Researcher: The target is an ABM domain-containing protein from Pseudoalteromonas: MSTNYVEIATFKLANGVTEADFLEQNEHFMAYIKAQPGLLYRSVSKHADSGVYTDLVYWNTLDDAKRVQAAFEHEPVCQQFAALIDKDSLSLALTEVVAQTPCSE

The starting nanobody, numbered sequentially along its chain, is: QVQLQESGGGLVQAGGSLRLSCAASGNTFFIDYTGWYRQAPGKEREFVAGIIDRRTSYADSVKGRFTISRDNAKNTVYLQMNSLKPEDTAVYYCAAKLVYEEYDYWGQGTQVTVSS

This is the structural model for those sequences.
Amino acid sequence: MSTNYVEIATFKLANGVTEADFLEQNEHFMAYIKAQPGLLYRSVSKHADSGVYTDLVYWNTLDDAKRVQAAFEHEPVCQQFAALIDKDSLSLALTEVVAQTPCSE
Amino acid sequence: QVQLQESGGGLVQAGGSLRLSCAASGNTFFIDYTGWYRQAPGKEREFVAGIIDRRTSYADSVKGRFTISRDNAKNTVYLQMNSLKPEDTAVYYCAAKLVYEEYDYWGQGTQVTVSS
Repeated sequence: MSTNYVEIATFKLANGVTEADFLEQNEHFMAYIKAQPGLLYRSVSKHADSGVYTDLVYWNTLDDAKRVQAAFEHEPVCQQFAALIDKDSLSLALTEVVAQTPCSE
Repeated sequence: QVQLQESGGGLVQAGGSLRLSCAASGNTFFIDYTGWYRQAPGKEREFVAGIIDRRTSYADSVKGRFTISRDNAKNTVYLQMNSLKPEDTAVYYCAAKLVYEEYDYWGQGTQVTVSS
């Protein structure tokens, strides 16, 4: 019944943050986000030449995505993850999934 | 939720400059749009300048005179206003939108008065 949504973030790491630092904190964030109701799939990829990361998160419903968005206001693990991102480079989009292959089967 | 506070308004002579600030607090990581609007007495609120992603846009009446910029370390968006004219006199409002939300958040406004 619900429409699925995909969150698309592209970004570079903040000044002085190494990929190793980022991946270490990403493990903590991954544990948090995996526990959230409505998570369908997440991947983080990197364009090697530019150093731009792409974080894709598929949500069961729009409200599921919004609940995690609201968590960034107070949850330390979300804030610690966000602090590693160069916000000047950040692009965020949330789009409605209109077609996809079967997920998690 | 986001709270916005404008500052930097005041009285300035024509030809002068002011820099307005819009400080954001709350869930600022997800802000994808910040804009400046203004409202003169008896007129409708009008768009002045906006920044989405890394792209800026301006109303024709302010192009070349006003510059919008962002300092993410301070969660602050600026409007540098140069070559001010009496017709720029208005209350200036900051507005922001979160990427996942359908409505804008608004500040209380700051008065800019340009005397001849």

Modeller: Every structure and binding outcome here is computed rather than measured.

Researcher: The first candidate changes the binder's Phe30 to Tyr in CDR1 and Tyr100 to Asp in CDR3. Phe30 lies against the target's Gln69, Phe72 and Leu92, while Tyr100 hydrogen-bonds to Glu7 and contacts Gln69 and Leu94. Is this variant worse at binding?

Modeller: No, it is predicted to be equivalent, so the parent sequence stays. Tyr30 keeps the ring's contacts and takes over the bond to Glu7, while Asp100 retains only Leu94. Binder Glu101 gains a salt bridge to target Lys66, but binder Thr28 loses its backbone bond to target Lys87. These shifts may cancel.

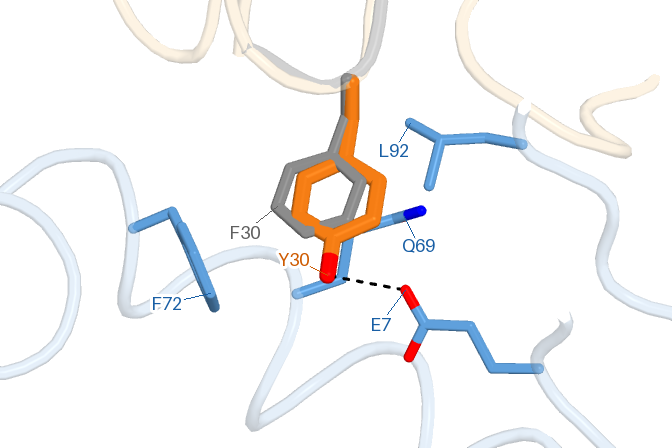
Phe30 to Tyr beside Glu7, Gln69, Phe72 and Leu92, with the old side chain gray, the new one orange and target residues blue. Here and below, any dashes link polar atoms that lie close in one sampled model; the text goes by what most predictions agree on, which may be fewer bonds.

Researcher: Is binding enhanced by Thr28 to Ser with Leu98 to Asp? Thr28's backbone bonds to target Lys87, and Leu98, in CDR3, grazes target Gln69.

Modeller: No, predicted binding is diminished, and the binder has no reliable placement. Both replacements remove nonpolar bulk that might support the loops, but either could be responsible.

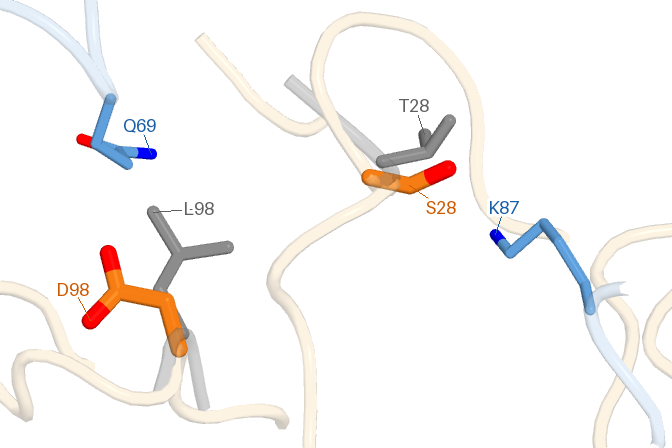
Thr28 to Ser and Leu98 to Asp, with target Gln69 and Lys87.

Researcher: CDR1's Asn27 bonds to the backbone of target Gln69 and contacts Glu73. Could Asn27 to Lys, with Tyr100 to Val at the Glu7 contact, weaken the interaction?

Modeller: Yes, it likely weakens it, and the modelled arrangement is uncertain. Lysine may be too long to reproduce asparagine's bond, and valine has no hydroxyl to offer.

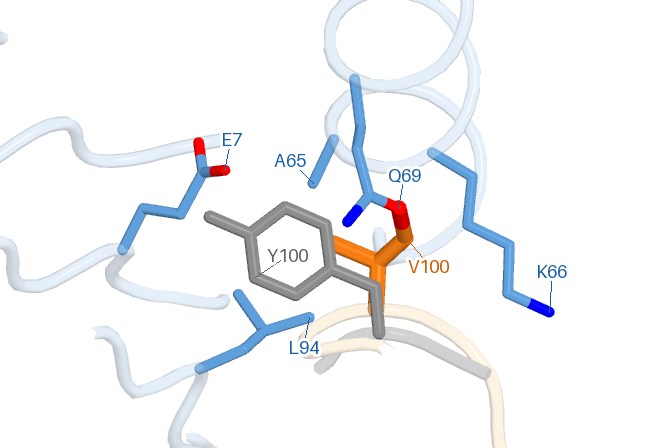
Tyr100 to Val near target Glu7, Lys66, Gln69 and Leu94.

Researcher: Is Phe30 to Trp, beside target Phe72 and Leu92, likely to strengthen binding together with Leu98 to Arg, near target Gln69?

Modeller: No, the pair probably weakens it, and no dependable complex emerges. One replacement adds ring area and the other a charge, and their effects cannot be separated here.

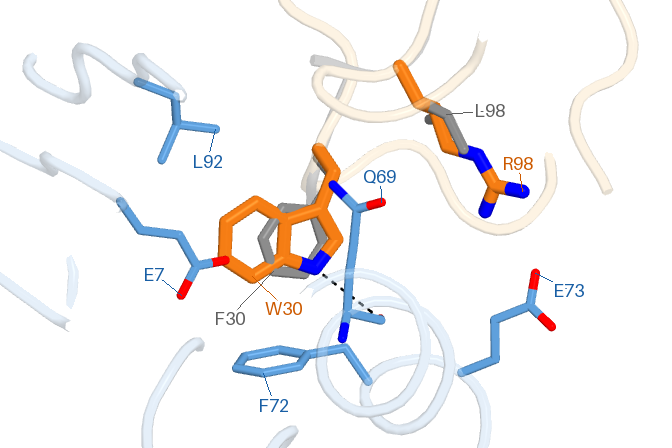
Phe30 to Trp and Leu98 to Arg near target Gln69, Phe72 and Leu92.

Researcher: In CDR1, Gly26 brushes target Glu73, and Phe29 nestles among target Phe72, Ala82, Ile85 and Leu90. Is Gly26 to Asn with Phe29 to Ser worse than the parent sequence?

Modeller: Yes, it is predicted to be worse, with no trustworthy pose. A small polar serine would leave that hydrophobic pocket unfilled, though losing glycine may also matter.

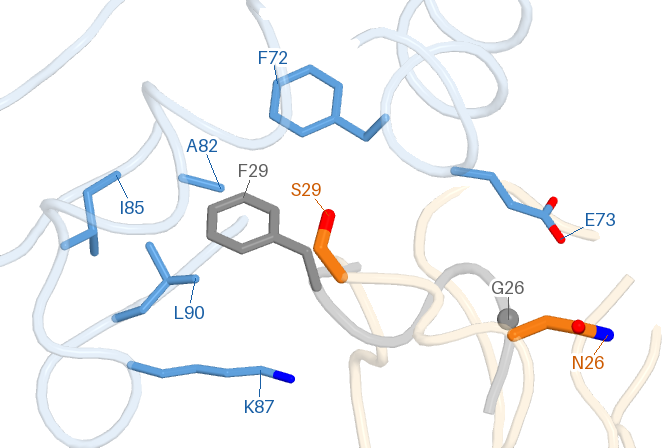
Phe29 to Ser and Gly26 to Asn, laid onto the earlier pose near target Phe72, Glu73, Ile85 and Leu90.

Researcher: Is binding enhanced by Tyr100 to Ser alone? The tyrosine reaches target Glu7, Gln69 and Leu94.

Modeller: Yes, it is enhanced in the prediction, and this becomes the parent sequence. Ser100 contacts the target's helix at Lys66 and hydrogen-bonds to Gln69. A short hydroxyl side chain apparently suits this polar spot well enough to outweigh the ring's contacts.

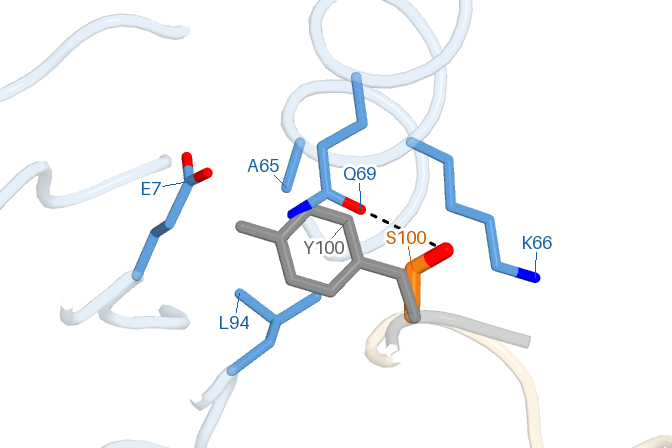
Tyr100 to Ser among target Glu7, Lys66, Gln69 and Leu94.

Researcher: Could Phe30 to Pro with Arg54 to Lys weaken the interaction? Phe30 covers target Phe72 and Leu92, and CDR2's Arg54 bonds to the backbone of target Asp88 and Leu90.

Modeller: Yes, it likely weakens it greatly, leaving no credible pose. Proline removes the aromatic surface and constrains the loop, while lysine offers fewer hydrogen-bonding options than arginine.

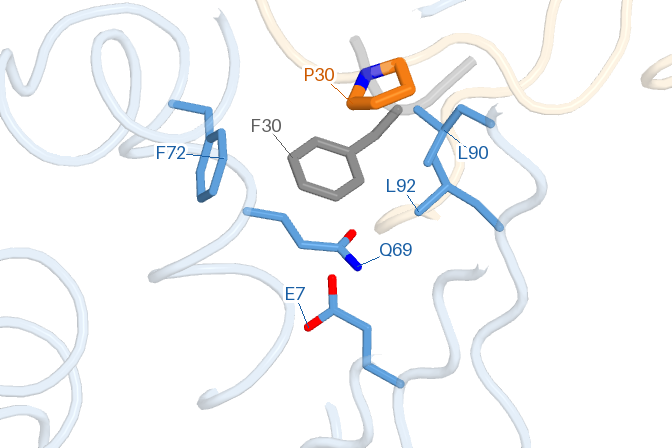
Phe30 to Pro, laid onto the earlier pose near target Gln69, Phe72 and Leu92.

Researcher: Is Gly26 to Ala, near target Glu73, likely to strengthen binding alongside Ser100 to Gly, where the serine meets target Lys66 and Gln69?

Modeller: No, it probably weakens it sharply, and the placement is unresolved. Gly100 has no hydroxyl for Gln69, and alanine may restrict a backbone turn at position 26.

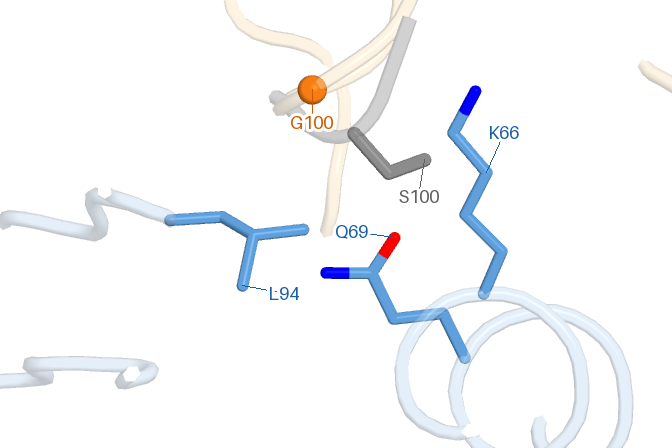
Ser100 to Gly near target Lys66, Gln69 and Leu94.

Researcher: Asn27 bonds to target Gln69's backbone, and Phe30 rests on Gln69, Phe72 and Leu92. Is Asn27 to Trp with Phe30 to Glu worse than the parent sequence?

Modeller: Yes, predicted binding is far worse, without a convincing pose. Glutamate would put a charge against hydrophobic residues, and tryptophan may crowd the helix.

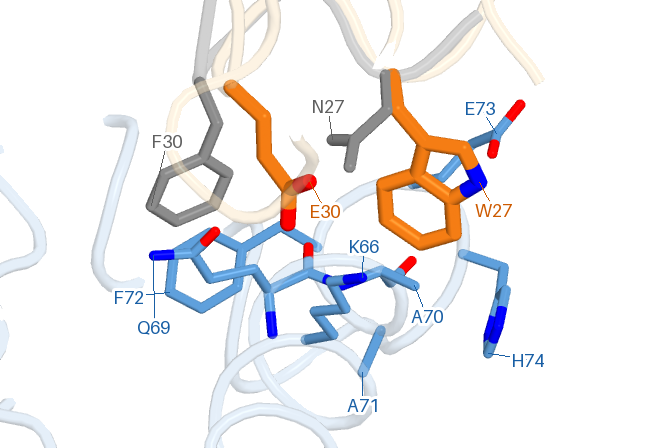
Phe30 to Glu and Asn27 to Trp, laid onto the earlier pose near target Gln69, Phe72 and Glu73.

Researcher: Is binding enhanced by Phe30 to Trp, at that same patch, with Asp53 to Asn? Asp53, in CDR2, hydrogen-bonds to target Ser91.

Modeller: Yes, predicted binding is enhanced, and both replacements carry forward. Trp30 keeps the old contacts, reaches target Glu7 and bonds to Gln69's backbone. Asn53 stays against Ser91 and bonds to the backbone of Leu92. Both new side chains can donate hydrogen bonds, which may explain the gain. Tryptophan's earlier setback may therefore reflect Arg98 or the different parent sequence.

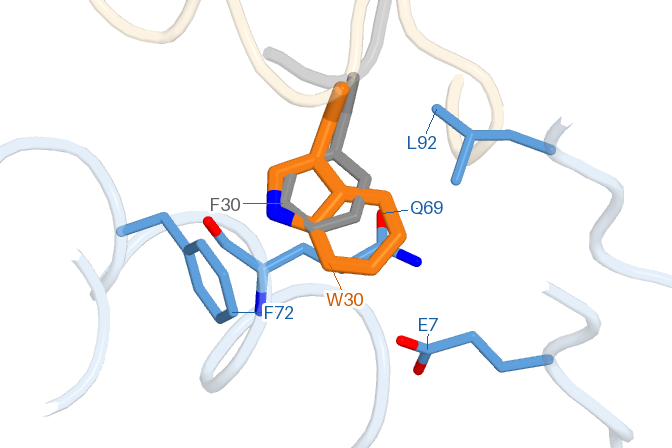
Phe30 to Trp beside target Glu7, Gln69, Phe72 and Leu92.

Researcher: CDR1's Asp32 hardly reaches target Leu92, while Arg54 now bonds to the backbone of target Asp88 and contacts Ser89. Could Asp32 to Gln with Arg54 to Leu weaken the interaction?

Modeller: Unlikely; it should strengthen it, and this candidate becomes the parent sequence. Gln32 bonds to Leu92's backbone, plausibly helped by its longer reach. Leu54 keeps the Ser89 contact without the Asp88 bond, and the binder's framework Asn72 gains a bond to target Lys87's backbone. The credit belongs to the pair.

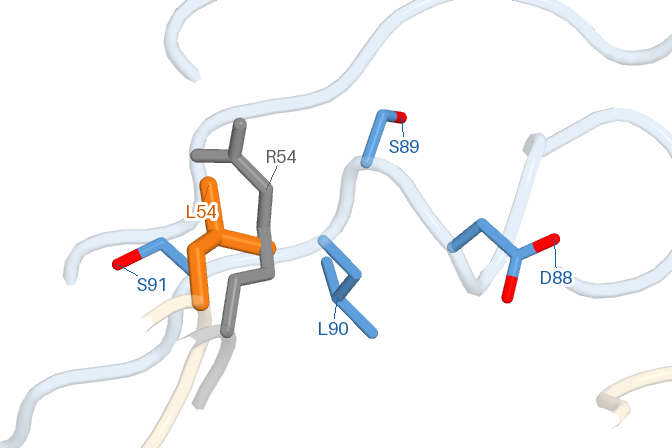
Arg54 to Leu beside target Asp88, Ser89, Leu90 and Ser91.

Researcher: Is Asn27 to Thr alone likely to strengthen binding? The asparagine still bonds to target Gln69's backbone and touches Glu73.

Modeller: No, it probably weakens it. Thr27 hydrogen-bonds to Glu73 but loses Gln69. The backbone bond seems the more valuable, and threonine may be too short to make it.

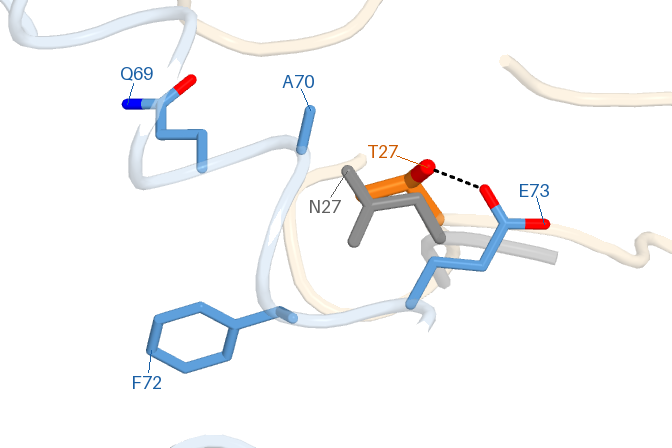
Asn27 to Thr near target Gln69, Phe72 and Glu73.

Researcher: Neither Tyr33 in CDR1 nor Ser57 in CDR2 touches the target consistently. Is Tyr33 to Arg with Ser57 to Glu worse than the parent sequence?

Modeller: No, it is predicted to be better, and both are kept. Neither new residue makes steady contact either, so the interface does not explain the gain.

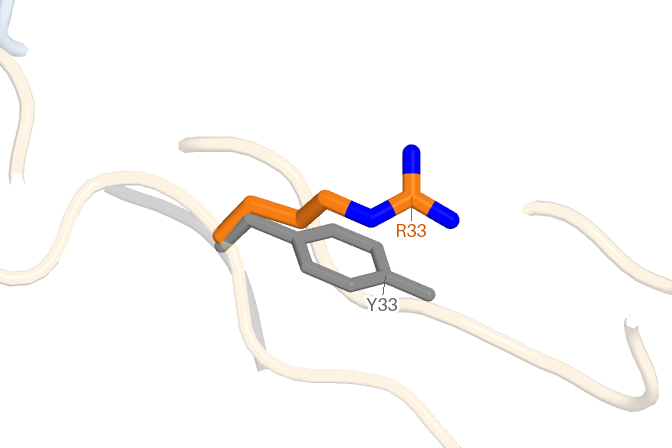
Tyr33 to Arg, with no target residue close enough to draw.

Researcher: Is binding enhanced by Asn27 to Met with Thr28 to Gln? Asn27 holds target Gln69's backbone, and Thr28 now only skims target Lys87.

Modeller: No, predicted binding is greatly diminished. Met27 lies along Gln69, Ala70 and Glu73, bonding to Glu73 through its own backbone, but the Gln69 bond is gone and Gln28 finds no steady partner. Binder Phe29 loses target Ile85 and binder Asn53 loses its packing against target Leu92, suggesting a shifted fit that a new Glu101 salt bridge to target Lys66 cannot offset.

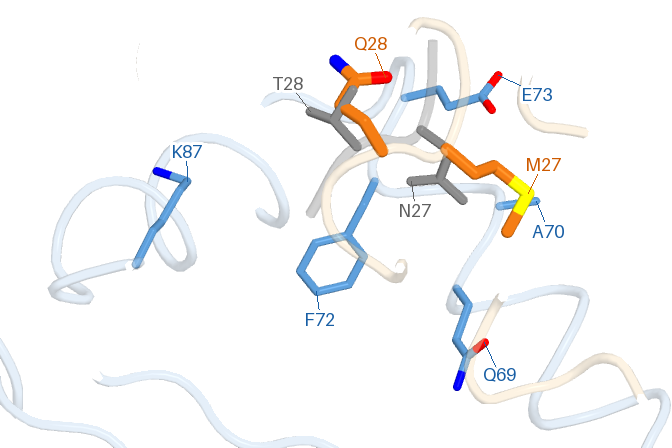
Asn27 to Met and Thr28 to Gln near target Gln69, Ala70, Glu73 and Lys87.

Researcher: Could Gly26 to Gln with Thr28 to Asn weaken the interaction? The old residues sit just within reach of target Glu73 and Lys87, respectively.

Modeller: Yes, it likely weakens it. Gln26 stays marginal and Asn28 bonds to Glu73, but neighbouring Asn27 loses its bond to target Gln69's backbone, perhaps because the loop rearranges.

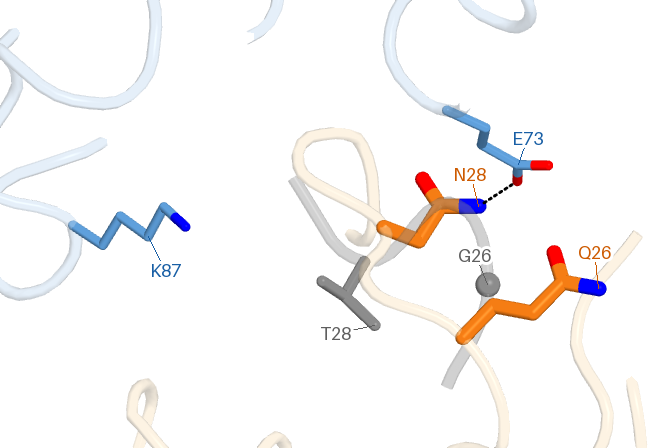
Thr28 to Asn and Gly26 to Gln, with target Glu73 and Lys87.

Researcher: Asn53 contacts and hydrogen-bonds to both Ser91 and Leu92 on the target's strand. Is Asn53 to Glu likely to strengthen binding?

Modeller: No, it probably weakens it severely. Glu53 keeps only a bond to Ser91. It cannot donate a hydrogen bond as asparagine can, and since the earlier aspartate was tolerated, its extra length may matter too.

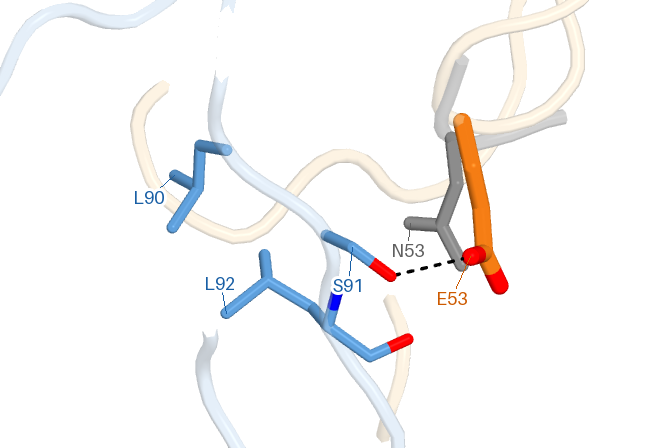
Asn53 to Glu beside target Leu90, Ser91 and Leu92.

Researcher: Gly26 borders target Glu73, and CDR3's Val99 lies along target Leu92, Ala93 and Leu94. Is Gly26 to Val with Val99 to Ile worse than the parent sequence?

Modeller: Yes, far worse in the prediction. Val26 adds little contact, Ile99 trades Ala93 for Gln69, and Asn27 switches its bond from target Gln69's backbone to Lys87. Branching at position 26 may distort CDR1, although isoleucine's bulk could contribute.

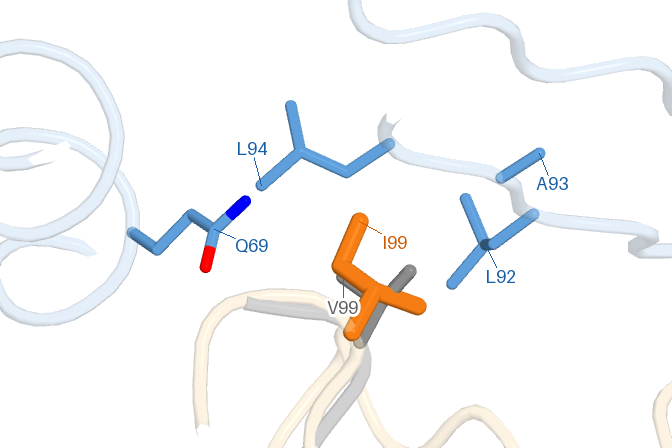
Val99 to Ile beside target Gln69, Leu92, Ala93 and Leu94.

Researcher: Is binding enhanced by Leu54 to Trp, where the leucine rests against target Ser89?

Modeller: No, it is expected to be diminished. Trp54 only grazes Ser89, Leu90 and Ser91, and neighbouring Asn53 loses its packing against target Leu92. The rigid ring may fit less closely than leucine or arginine.

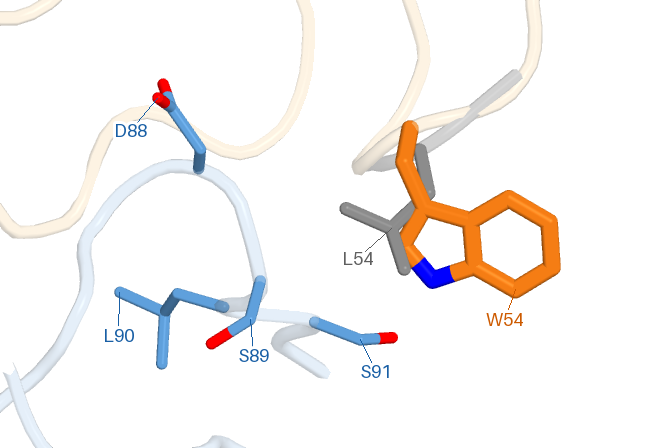
Leu54 to Trp near target Asp88, Ser89, Leu90 and Ser91.

Researcher: Which design comes out best overall?

Modeller: The one carrying Trp30, Gln32, Arg33, Asn53, Leu54, Glu57 and Ser100, with a confidently modelled interface and far better predicted binding than the start: QVQLQESGGGLVQAGGSLRLSCAASGNTFWIQRTGWYRQAPGKEREFVAGIINLRTEYADSVKGRFTISRDNAKNTVYLQMNSLKPEDTAVYYCAAKLVSEEYDYWGQGTQVTVSS

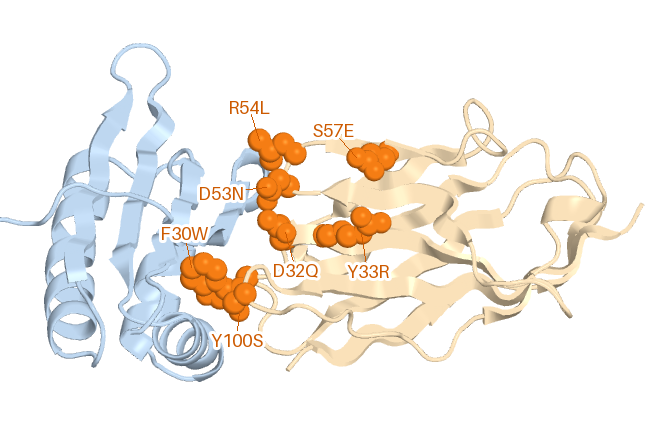
The final complex, with the target pale blue, the binder pale orange and the replaced side chains as orange spheres.

Researcher: What does this target want from a binder?

Modeller: The predictions favor an aromatic centre, with Phe29 in the target's Phe72, Ala82, Ile85 and Leu90 pocket and Trp30 over Gln69, Phe72 and Leu92. Around it they favor neutral amides that bond to the target's backbone: Asn27 to Gln69, and Gln32 and Asn53 to Leu92. Framework Asn72 and Asn75 hold target Asp88 and Lys87. Compact side chains complete the fit, with Leu54 at Ser89, Val99 along Leu92 to Leu94, and Ser100 at Lys66 and Gln69.

Single replacements argue against threonine at 27, glutamate at 53 and tryptophan at 54. Paired ones suggest, less firmly, avoiding the loss of Gly26, Thr28, Leu98 or either aromatic ring. Above all, the predictions disfavor new contacts that come at the cost of those backbone bonds.